# Mutational analysis of a minibinder against a Flexistipes DinB family protein

The target was a DinB family protein from Flexistipes.

Target sequence: MKEVLILMAQYNLETDDEMMNIVYQIPDEKFFGEVGVYYKSLHGILNHIILVNLLWMRRITKQFNEFSEVTHKYKGIDFAGLKNIVFTEKVDLKANLLDTDKDLKEICDKMGSNTLIKSLNYKNTKGEERSKVMWHVFMHIFNHATHHRGQISALLDQFNMDNDYSNLIWKV

Starting binder sequence: HKSDFSDADDQYLGYLMNFLASLPAEFFAESEEGFKIIQTVKSALGDPKRRERIREMVAEARKNGTNLFDLLEQISARVAAQEQ

Structure prediction before any mutation:
């Protein structure tokens, strides 16, 4: 179980690094191009990935103390802190995404086996109480990232930029 | 009819509204000021006259590349000044 999460965290980081090397080359008019739906531009999809990762990281680090350095970084994120991480200048988005991916990997590397089966308790955006098993939370984070990398891949195909983010099997 | 407002400006206003709807309230639970900013802007977007004024601010923000969080602060401040 832990070994699967470590693999997914490493794949997520390496694949996002490869992806951002290509995305970084896209002209601004294509990068910021609005296509009528909130998550459909490269800009919108990337910031959504980062924002969702920040939300989960804050939830995890508020409840579990074994990630002390990472806990400090995410536990106190507020409105001003978000400004420095999401919807920043295009040139900074690669570093911002990869920093959150590295921190996700660090959490997975350091997490004890007993923590994987514990419940994460949080309030959703409507204030409703939720409880989810920790290893399900990590699977969701990585699956959510994989889903949106597929959307980015489709946009890159439309821009005639070669890309391939589908081959986890080559990493094992 | 929005004769003085480009299609790109309308799309950006829709993006701002979706951005506000997607912001998780718990990011701001420990920051009363951040929560107040979001609620002020959401309320103003529900008022047709304030919404029209916000559209002008959105168009200028898109032109200048204003950060979305700075735009929310600017809108909140504009609304607060009008409430006097």
């Amino acid at each position: 179980m832990k070994e699967v999460l470590i693999l997914m965290a490493q794949y997520n980081l390496e694949t996002d690094d490869e992806m951002m090397n290509i995305v970084y080359q896209i002209p601004d008019e294509k990068f910021f191009g609005e296509v009528g739906v909130y998550y459909k531009s490269l800009h919108g999809i990337l910031n959504h990935i980062i924002l969702v990762n920040l939300l989960w990281m804050r939830r995890i680090t508020k409840q579990f103390n074994e990630f002390s350095e990472v806990t400090h970084k995410y536990k106190g994120i507020d409105f001003a802190g978000l400004k420095n991480i999401v919807f920043t200048e295009k040139v900074d988005l690669k570093a911002n995404l990869l920093d959150t991916d590295k921190d996700l990997k660090e959490i997975c590397d350091k997490m004890g086996s007993n923590t994987l089966i514990k419940s994460l308790n949080y309030k959703n955006t409507k204030g409703e109480e939720r409880s989810k098993v920790m290893w399900h939370v990590f699977m969701h984070i990585f699956n959510h990232a994989t889903h949106h990398r597929g959307q980015i891949s489709a946009l890159l195909d439309q821009f005639n930029m070669d890309n391939d983010y589908s081959n986890l099997i080559w990493k094992v | 009819h929005k004769s003085d407002f480009s299609d790109a400006d309308d799309q950006y206003l829709g993006y701002l509204m979706n951005f506000l709807a997607s912001l998780p309230a718990e990011f701001f639970a420990e920051s009363e000021e951040g929560f107040k900013i979001i609620q002020t802007v959401k309320s103003a977007l529900g008022d047709p006259k304030r919404r029209e004024r916000i559209r002008e601010m959105v168009a200028e923000a898109r032109k200048n590349g204003t950060n979305l969080f700075d735009l929310l602060e600017q809108i909140s401040a504009r609304v607060a000044a009008q409430e006097q």

All structures and binding effects described here were computational predictions, not measurements.

## 1. F28V and E30K

The F28V/E30K mutant was predicted to be a severely impaired binder. In the starting template, loop residue Phe28 packed against target Phe79 and Leu82, while Glu30 formed salt bridges with target Arg58 and Lys62. The mutant could not be placed reliably, plausibly because valine offered less hydrophobic surface and lysine faced positive charges.

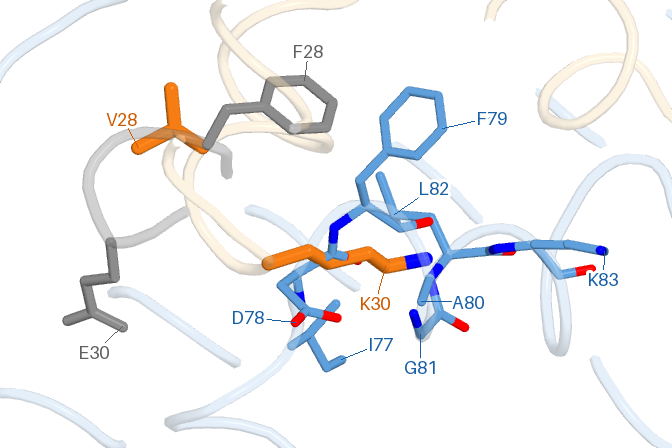
F28V and E30K overlaid on the template's pose near target Phe79 and Leu82, with old side chains gray, new ones orange and target residues blue. Here and below, any dashes link polar atoms that lie close in one sampled model; the text counts only contacts that most of the models share.

## 2. F28D and N67M

With F28D and N67M, predicted affinity slipped. Aspartate put a charge where the binder's ring had met target Phe79 and Leu82. Methionine replaced loop residue Asn67, which had hydrogen-bonded to the backbone of target Phe87. Either change could have contributed, but the pose was uncertain.

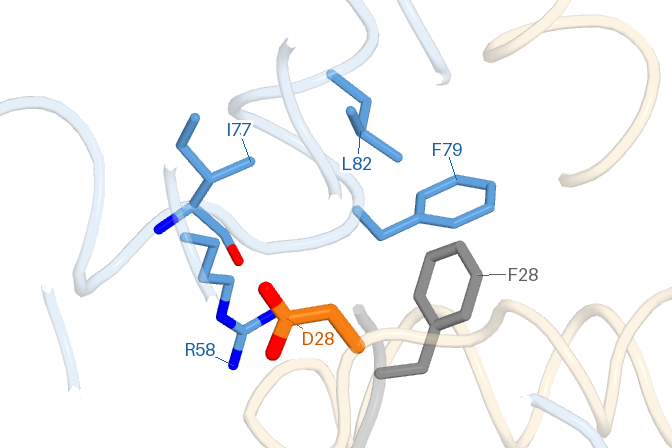
F28D overlaid on the template's pose near target Phe79 and Leu82.

## 3. E26Q and E30Y

With E26Q and E30Y in place, the modelled target was engaged far worse than by the template. Binder loop residue Glu26 had formed a salt bridge with target Arg59 and touched Leu55. No dependable pose emerged, though neutralizing both glutamates presumably weakened attraction to target Arg58, Arg59 and Lys62.

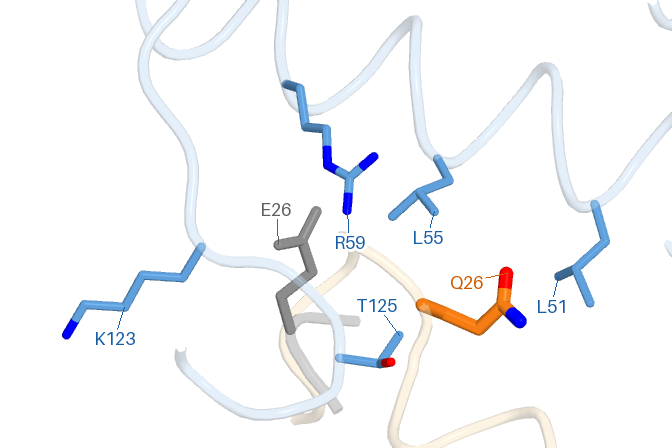
E26Q overlaid on the template's pose near target Leu55 and Arg59.

## 4. D70I and E73K

The computed affinity conferred by D70I and E73K trailed far behind the template's. On binder helix 4, Asp70 had paired with target Lys83, and Glu73 had rested against target Phe79. The mutant's position was unresolved, but losing one acid and reversing another's charge near a lysine was a likely cause.

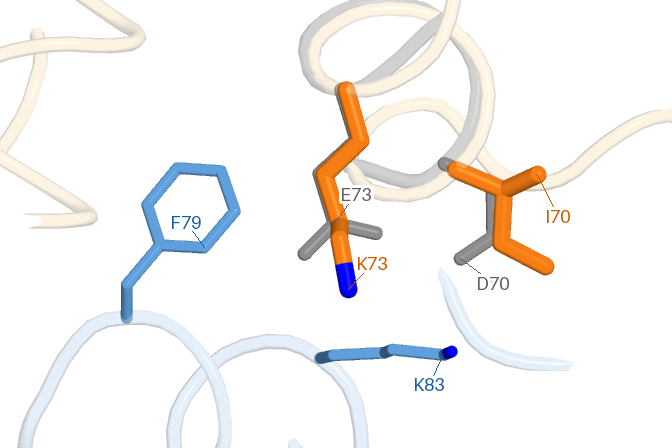
D70I and E73K overlaid on the template's pose beside target Phe79 and Lys83.

## 5. L72I and E73H

For L72I/E73H, the predicted verdict was an impaired binder. Both original helix 4 residues had contacted target Phe79. Different branching and a ring in place of an acid may have disturbed that fit, although the model was too uncertain to show it.

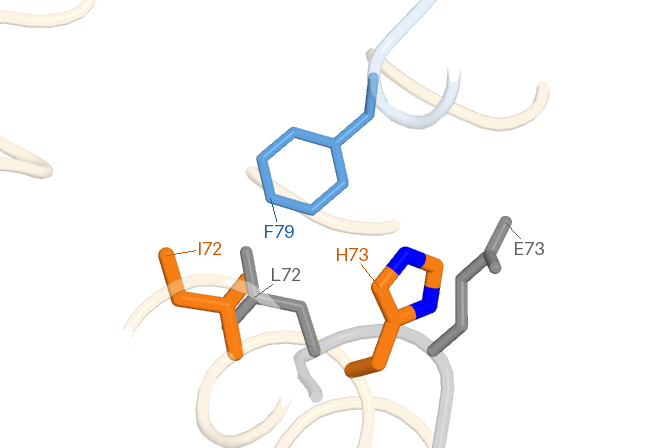
L72I and E73H beside target Phe79.

## 6. F28Y and E73Y

Where F28Y and E73Y were made, expected affinity fell. Both binder positions had bordered target Phe79. Tyrosine added a polar hydroxyl at 28 and uncharged bulk at 73, but without a trustworthy pose neither effect could be assessed.

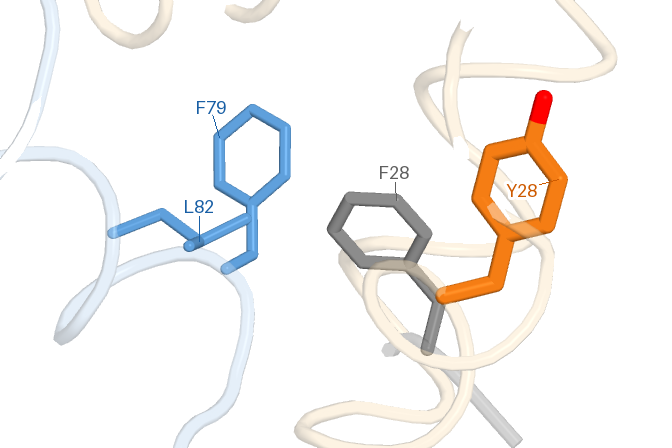
F28Y overlaid on the template's pose near target Phe79 and Leu82.

## 7. E26Q and E30D

With E26Q and E30D, predicted engagement was much poorer than the template's, and the binding mode was unclear. Glutamine gave up the charge facing target Arg59, while the shorter aspartate may not have reached target Arg58 and Lys62. Keeping an acid at binder position 30 did not rescue E26Q.

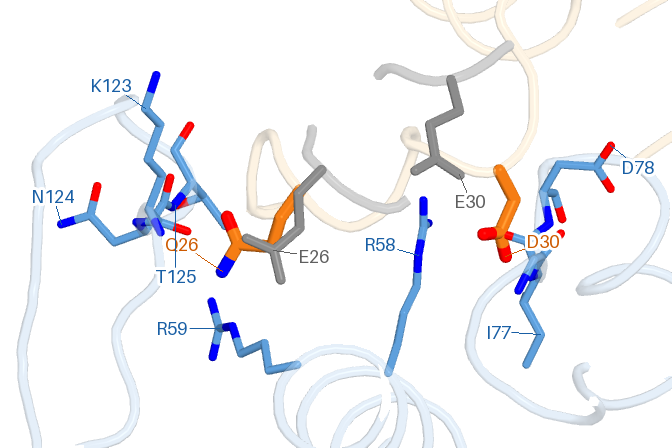
E26Q and E30D overlaid on the template's pose near target Arg58 and Arg59.

## 8. E26D and S31D

The predicted affinity conferred by E26D and S31D greatly exceeded the template's, and this mutant became the new template. Binder Asp26 kept the salt bridge to target Arg59, exchanging contacts with Leu55 and Arg58 for packing on Asn124 and a hydrogen bond to the Thr125 backbone. Loop residue Ser31 had only grazed target Asp78, whereas Asp31 packed against it despite their like charges and hydrogen-bonded to the target Phe79 backbone.

The binder also shifted: its Tyr15 reached target Phe32 and Thr88, while its Phe27 lost some packing. Short acids probably suited these backbone-anchored sites, but neither mutation was tested alone.

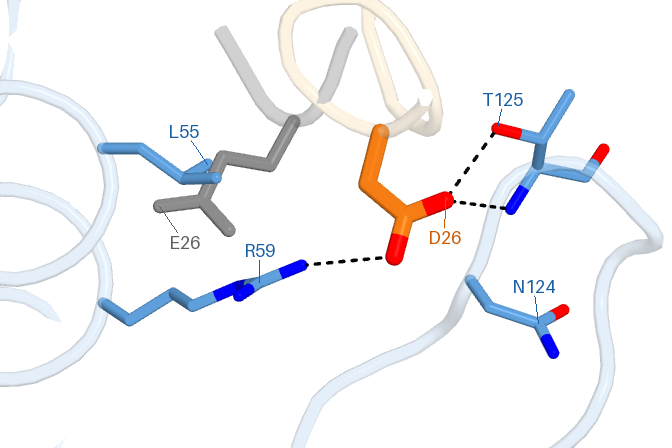
E26D near target Arg59, Asn124 and Thr125, with the old binder overlaid on the new pose.

## 9. A25T and E73V

The A25T/E73V mutant was computed to be an impaired binder. Loop residue Ala25 had made a backbone hydrogen bond to target Thr125, which threonine only brushed. Binder Val73 still touched target Phe79 but lacked the salt bridge to Lys83 that Glu73 made in this template. Both polar losses probably mattered.

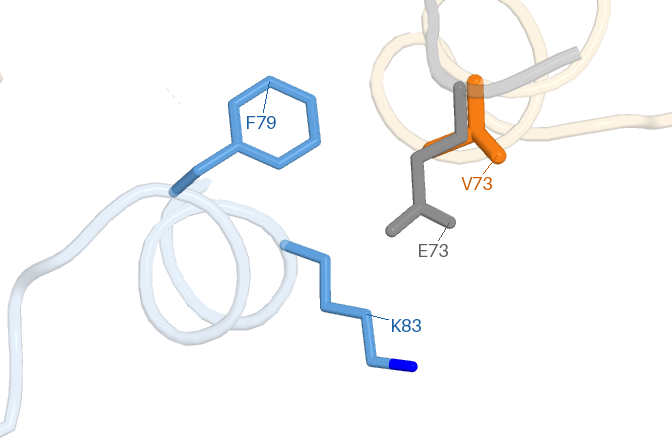
E73V beside target Phe79 and Lys83.

## 10. N67W and D70E

With N67W and D70E, modelled affinity dropped steeply. Binder Asn67 had made marginal contact with target Lys83, and Asp70 a salt bridge to it. Neither replacement held a stable contact, so retaining the charge was apparently insufficient here. Binder Ala21 also lost its packing on target Tyr39 and Lys40.

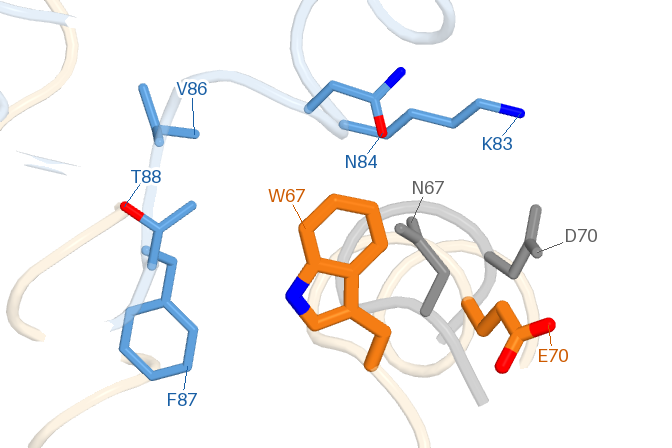
N67W and D70E near target Lys83 and Phe87.

## 11. I37L and E73R

With I37L and E73R in place, the target was predicted to be engaged far worse than by the template. Ile37, on binder helix 2, had packed against target Phe79. Leucine altered that shape, and arginine reversed the charge paired with target Lys83. Repulsion was plausible, but no reliable pose was obtained.

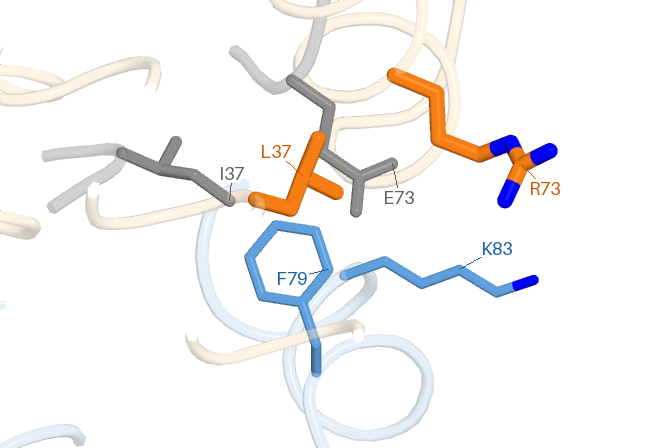
I37L and E73R near target Phe79 and Lys83.

## 12. Q11F and N18Y

The expected affinity conferred by Q11F and N18Y fell well short of the template's. On binder helix 1, Gln11 had skimmed target Phe32, whereas Phe11 packed on Phe32 and Val35. Binder Tyr18 traded asparagine's hydrogen bonds with target Ser41 and His43 for contacts with Tyr38, Tyr39 and Gly44. The pose shifted, and binder Tyr15 left target Phe32 and Thr88, suggesting that the added bulk displaced a better arrangement.

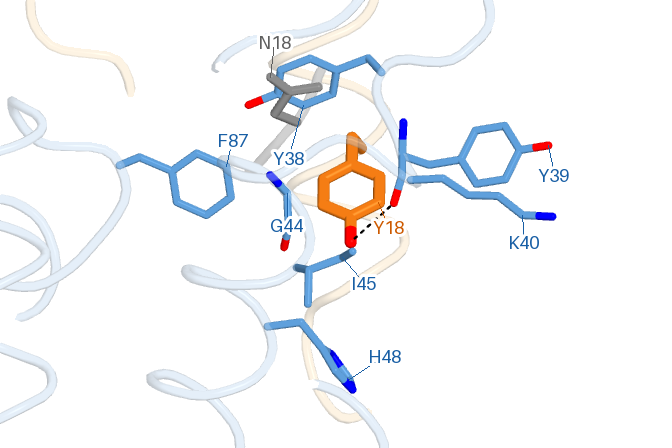
N18Y near target Tyr38, Tyr39 and Gly44.

## 13. D26E and N67Y

For D26E/N67Y, the computed verdict was a greatly impaired binder. Glutamate lengthened the acid fitted against target Arg59, Asn124 and Thr125, and tyrosine enlarged a binder residue that had scarcely reached target Lys83. The pose was too doubtful to reveal which mattered.

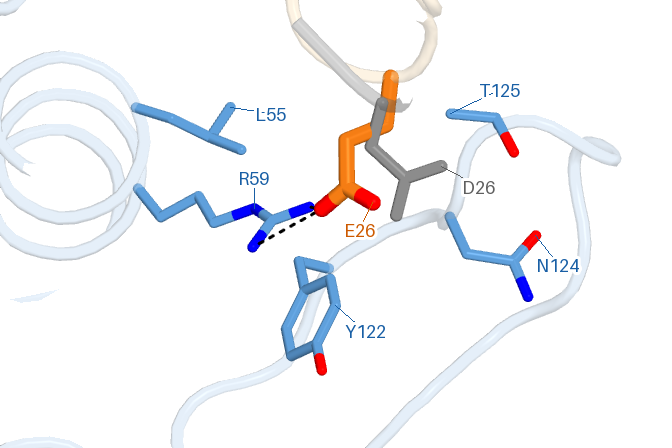
D26E near target Arg59, Asn124 and Thr125.

## 14. Y15I and E32P

Where Y15I and E32P were made, predicted affinity climbed, and the mutant became the template. On binder helix 1, Ile15 kept tyrosine's contacts with target Phe32 and Thr88 and added His43, perhaps because a compact hydrophobic group fitted more closely. Binder position 32, in helix 2, had no persistent target contact before or after, although proline might have stiffened the backbone. The two contributions were not separated.

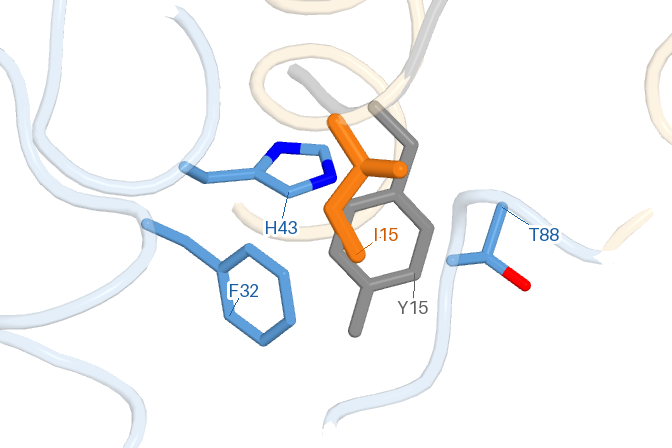
Y15I among target Phe32, His43 and Thr88.

## 15. F28L and D31T

With F28L and D31T, modelled engagement was far weaker than the template's. Binder Leu28 lost phenylalanine's packing on target Phe79 and Leu82. Binder Thr31 still touched target Asp78 but lost the hydrogen bond to the Phe79 backbone. The pose moved, pulling binder Ile15 off target Phe32 and His43. These losses apparently outweighed any relief of charge repulsion.

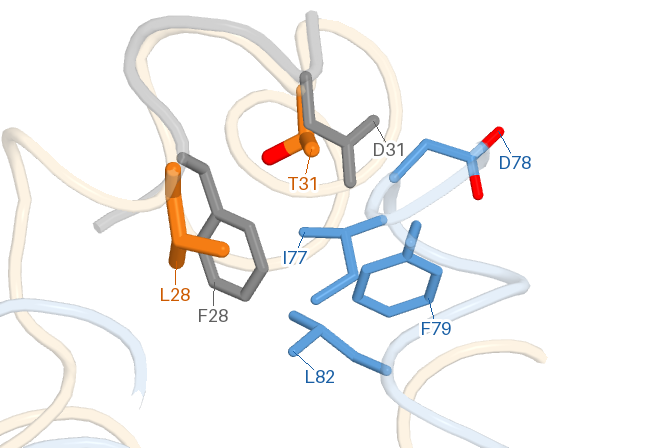
F28L and D31T near target Asp78, Phe79 and Leu82, with the old binder overlaid on the new pose.

## 16. I15Y and D26E

The computed affinity conferred by I15Y and D26E lagged far behind the template's. Binder Tyr15 touched target Phe32 but lost His43 and Thr88. Binder Glu26 retained the salt bridge to target Arg59 but lost Asn124 and the Thr125 backbone hydrogen bond. This double reversion was consistent with a preference for the smaller residues, without isolating either.

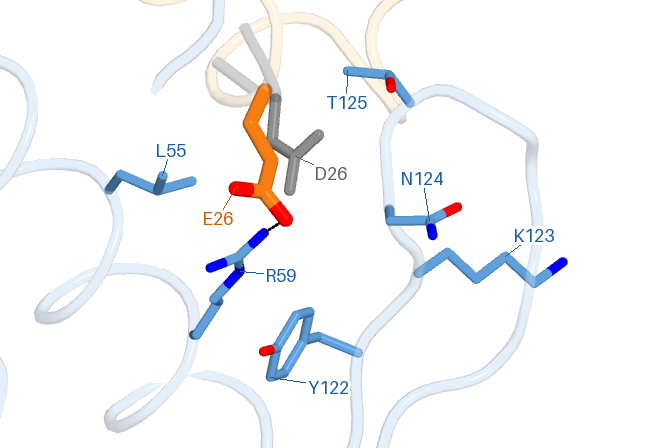
D26E beside target Arg59, Asn124 and Thr125.

## 17. Q11N and A29Y

The Q11N/A29Y mutant was predicted to be an impaired binder. The shorter binder Asn11 lost glutamine's packing on target Phe32. In the binder loop, Ala29 had rested on target Asn124, whereas Tyr29 reached Lys123 and Gly127. Binder Asp26 lost its contacts with target Asn124 and the Thr125 backbone, suggesting that the ring disturbed this anchor.

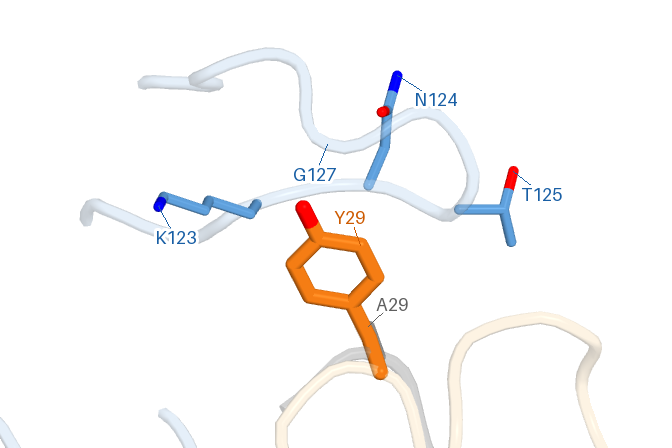
A29Y near target Lys123, Asn124 and Gly127.

## Final design and target preferences

The best design was mutant 14, carrying Y15I, E26D, S31D and E32P. It had a confidently modelled interface and was predicted to bind far better than the starting design.

Final sequence: HKSDFSDADDQYLGILMNFLASLPADFFAEDPEGFKIIQTVKSALGDPKRRERIREMVAEARKNGTNLFDLLEQISARVAAQEQ

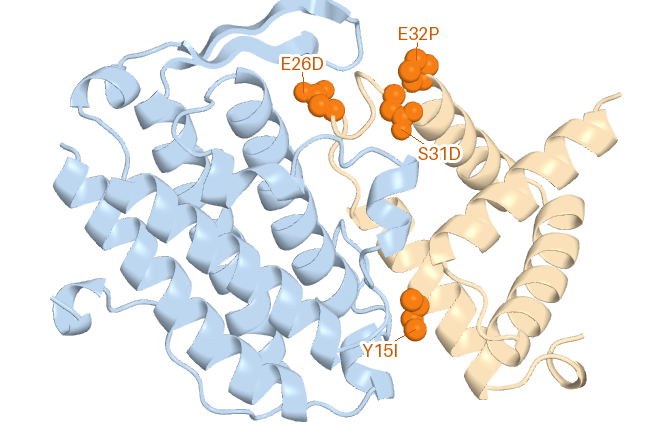
The final complex, with the target pale blue, the binder pale orange and side chains differing from the start shown as orange spheres.

Because mutations came in pairs, preferences at single positions remained inferences. The predictions favored hydrophobic cover of target Phe79 and Leu82, supplied by binder Phe28 and Phe69, with Ile37 and Leu72 also on Phe79. Binder Phe19 and Phe27 covered target Leu51.

They also favored precisely sized acids: binder Asp26 at target Arg59 and the Thr125 backbone, Glu30 at Lys62, Asp31 at the Phe79 backbone, and Asp70 and Glu73 at Lys83. Around target Phe32 and His43, the preferred binder residues were a compact hydrophobic Ile15 and a small, hydrogen-bonding Asn18.

The predictions argued against replacing binder Phe28, removing or reversing the charges facing the target's basic residues, and adding large aromatics at binder positions 18, 29 or 67.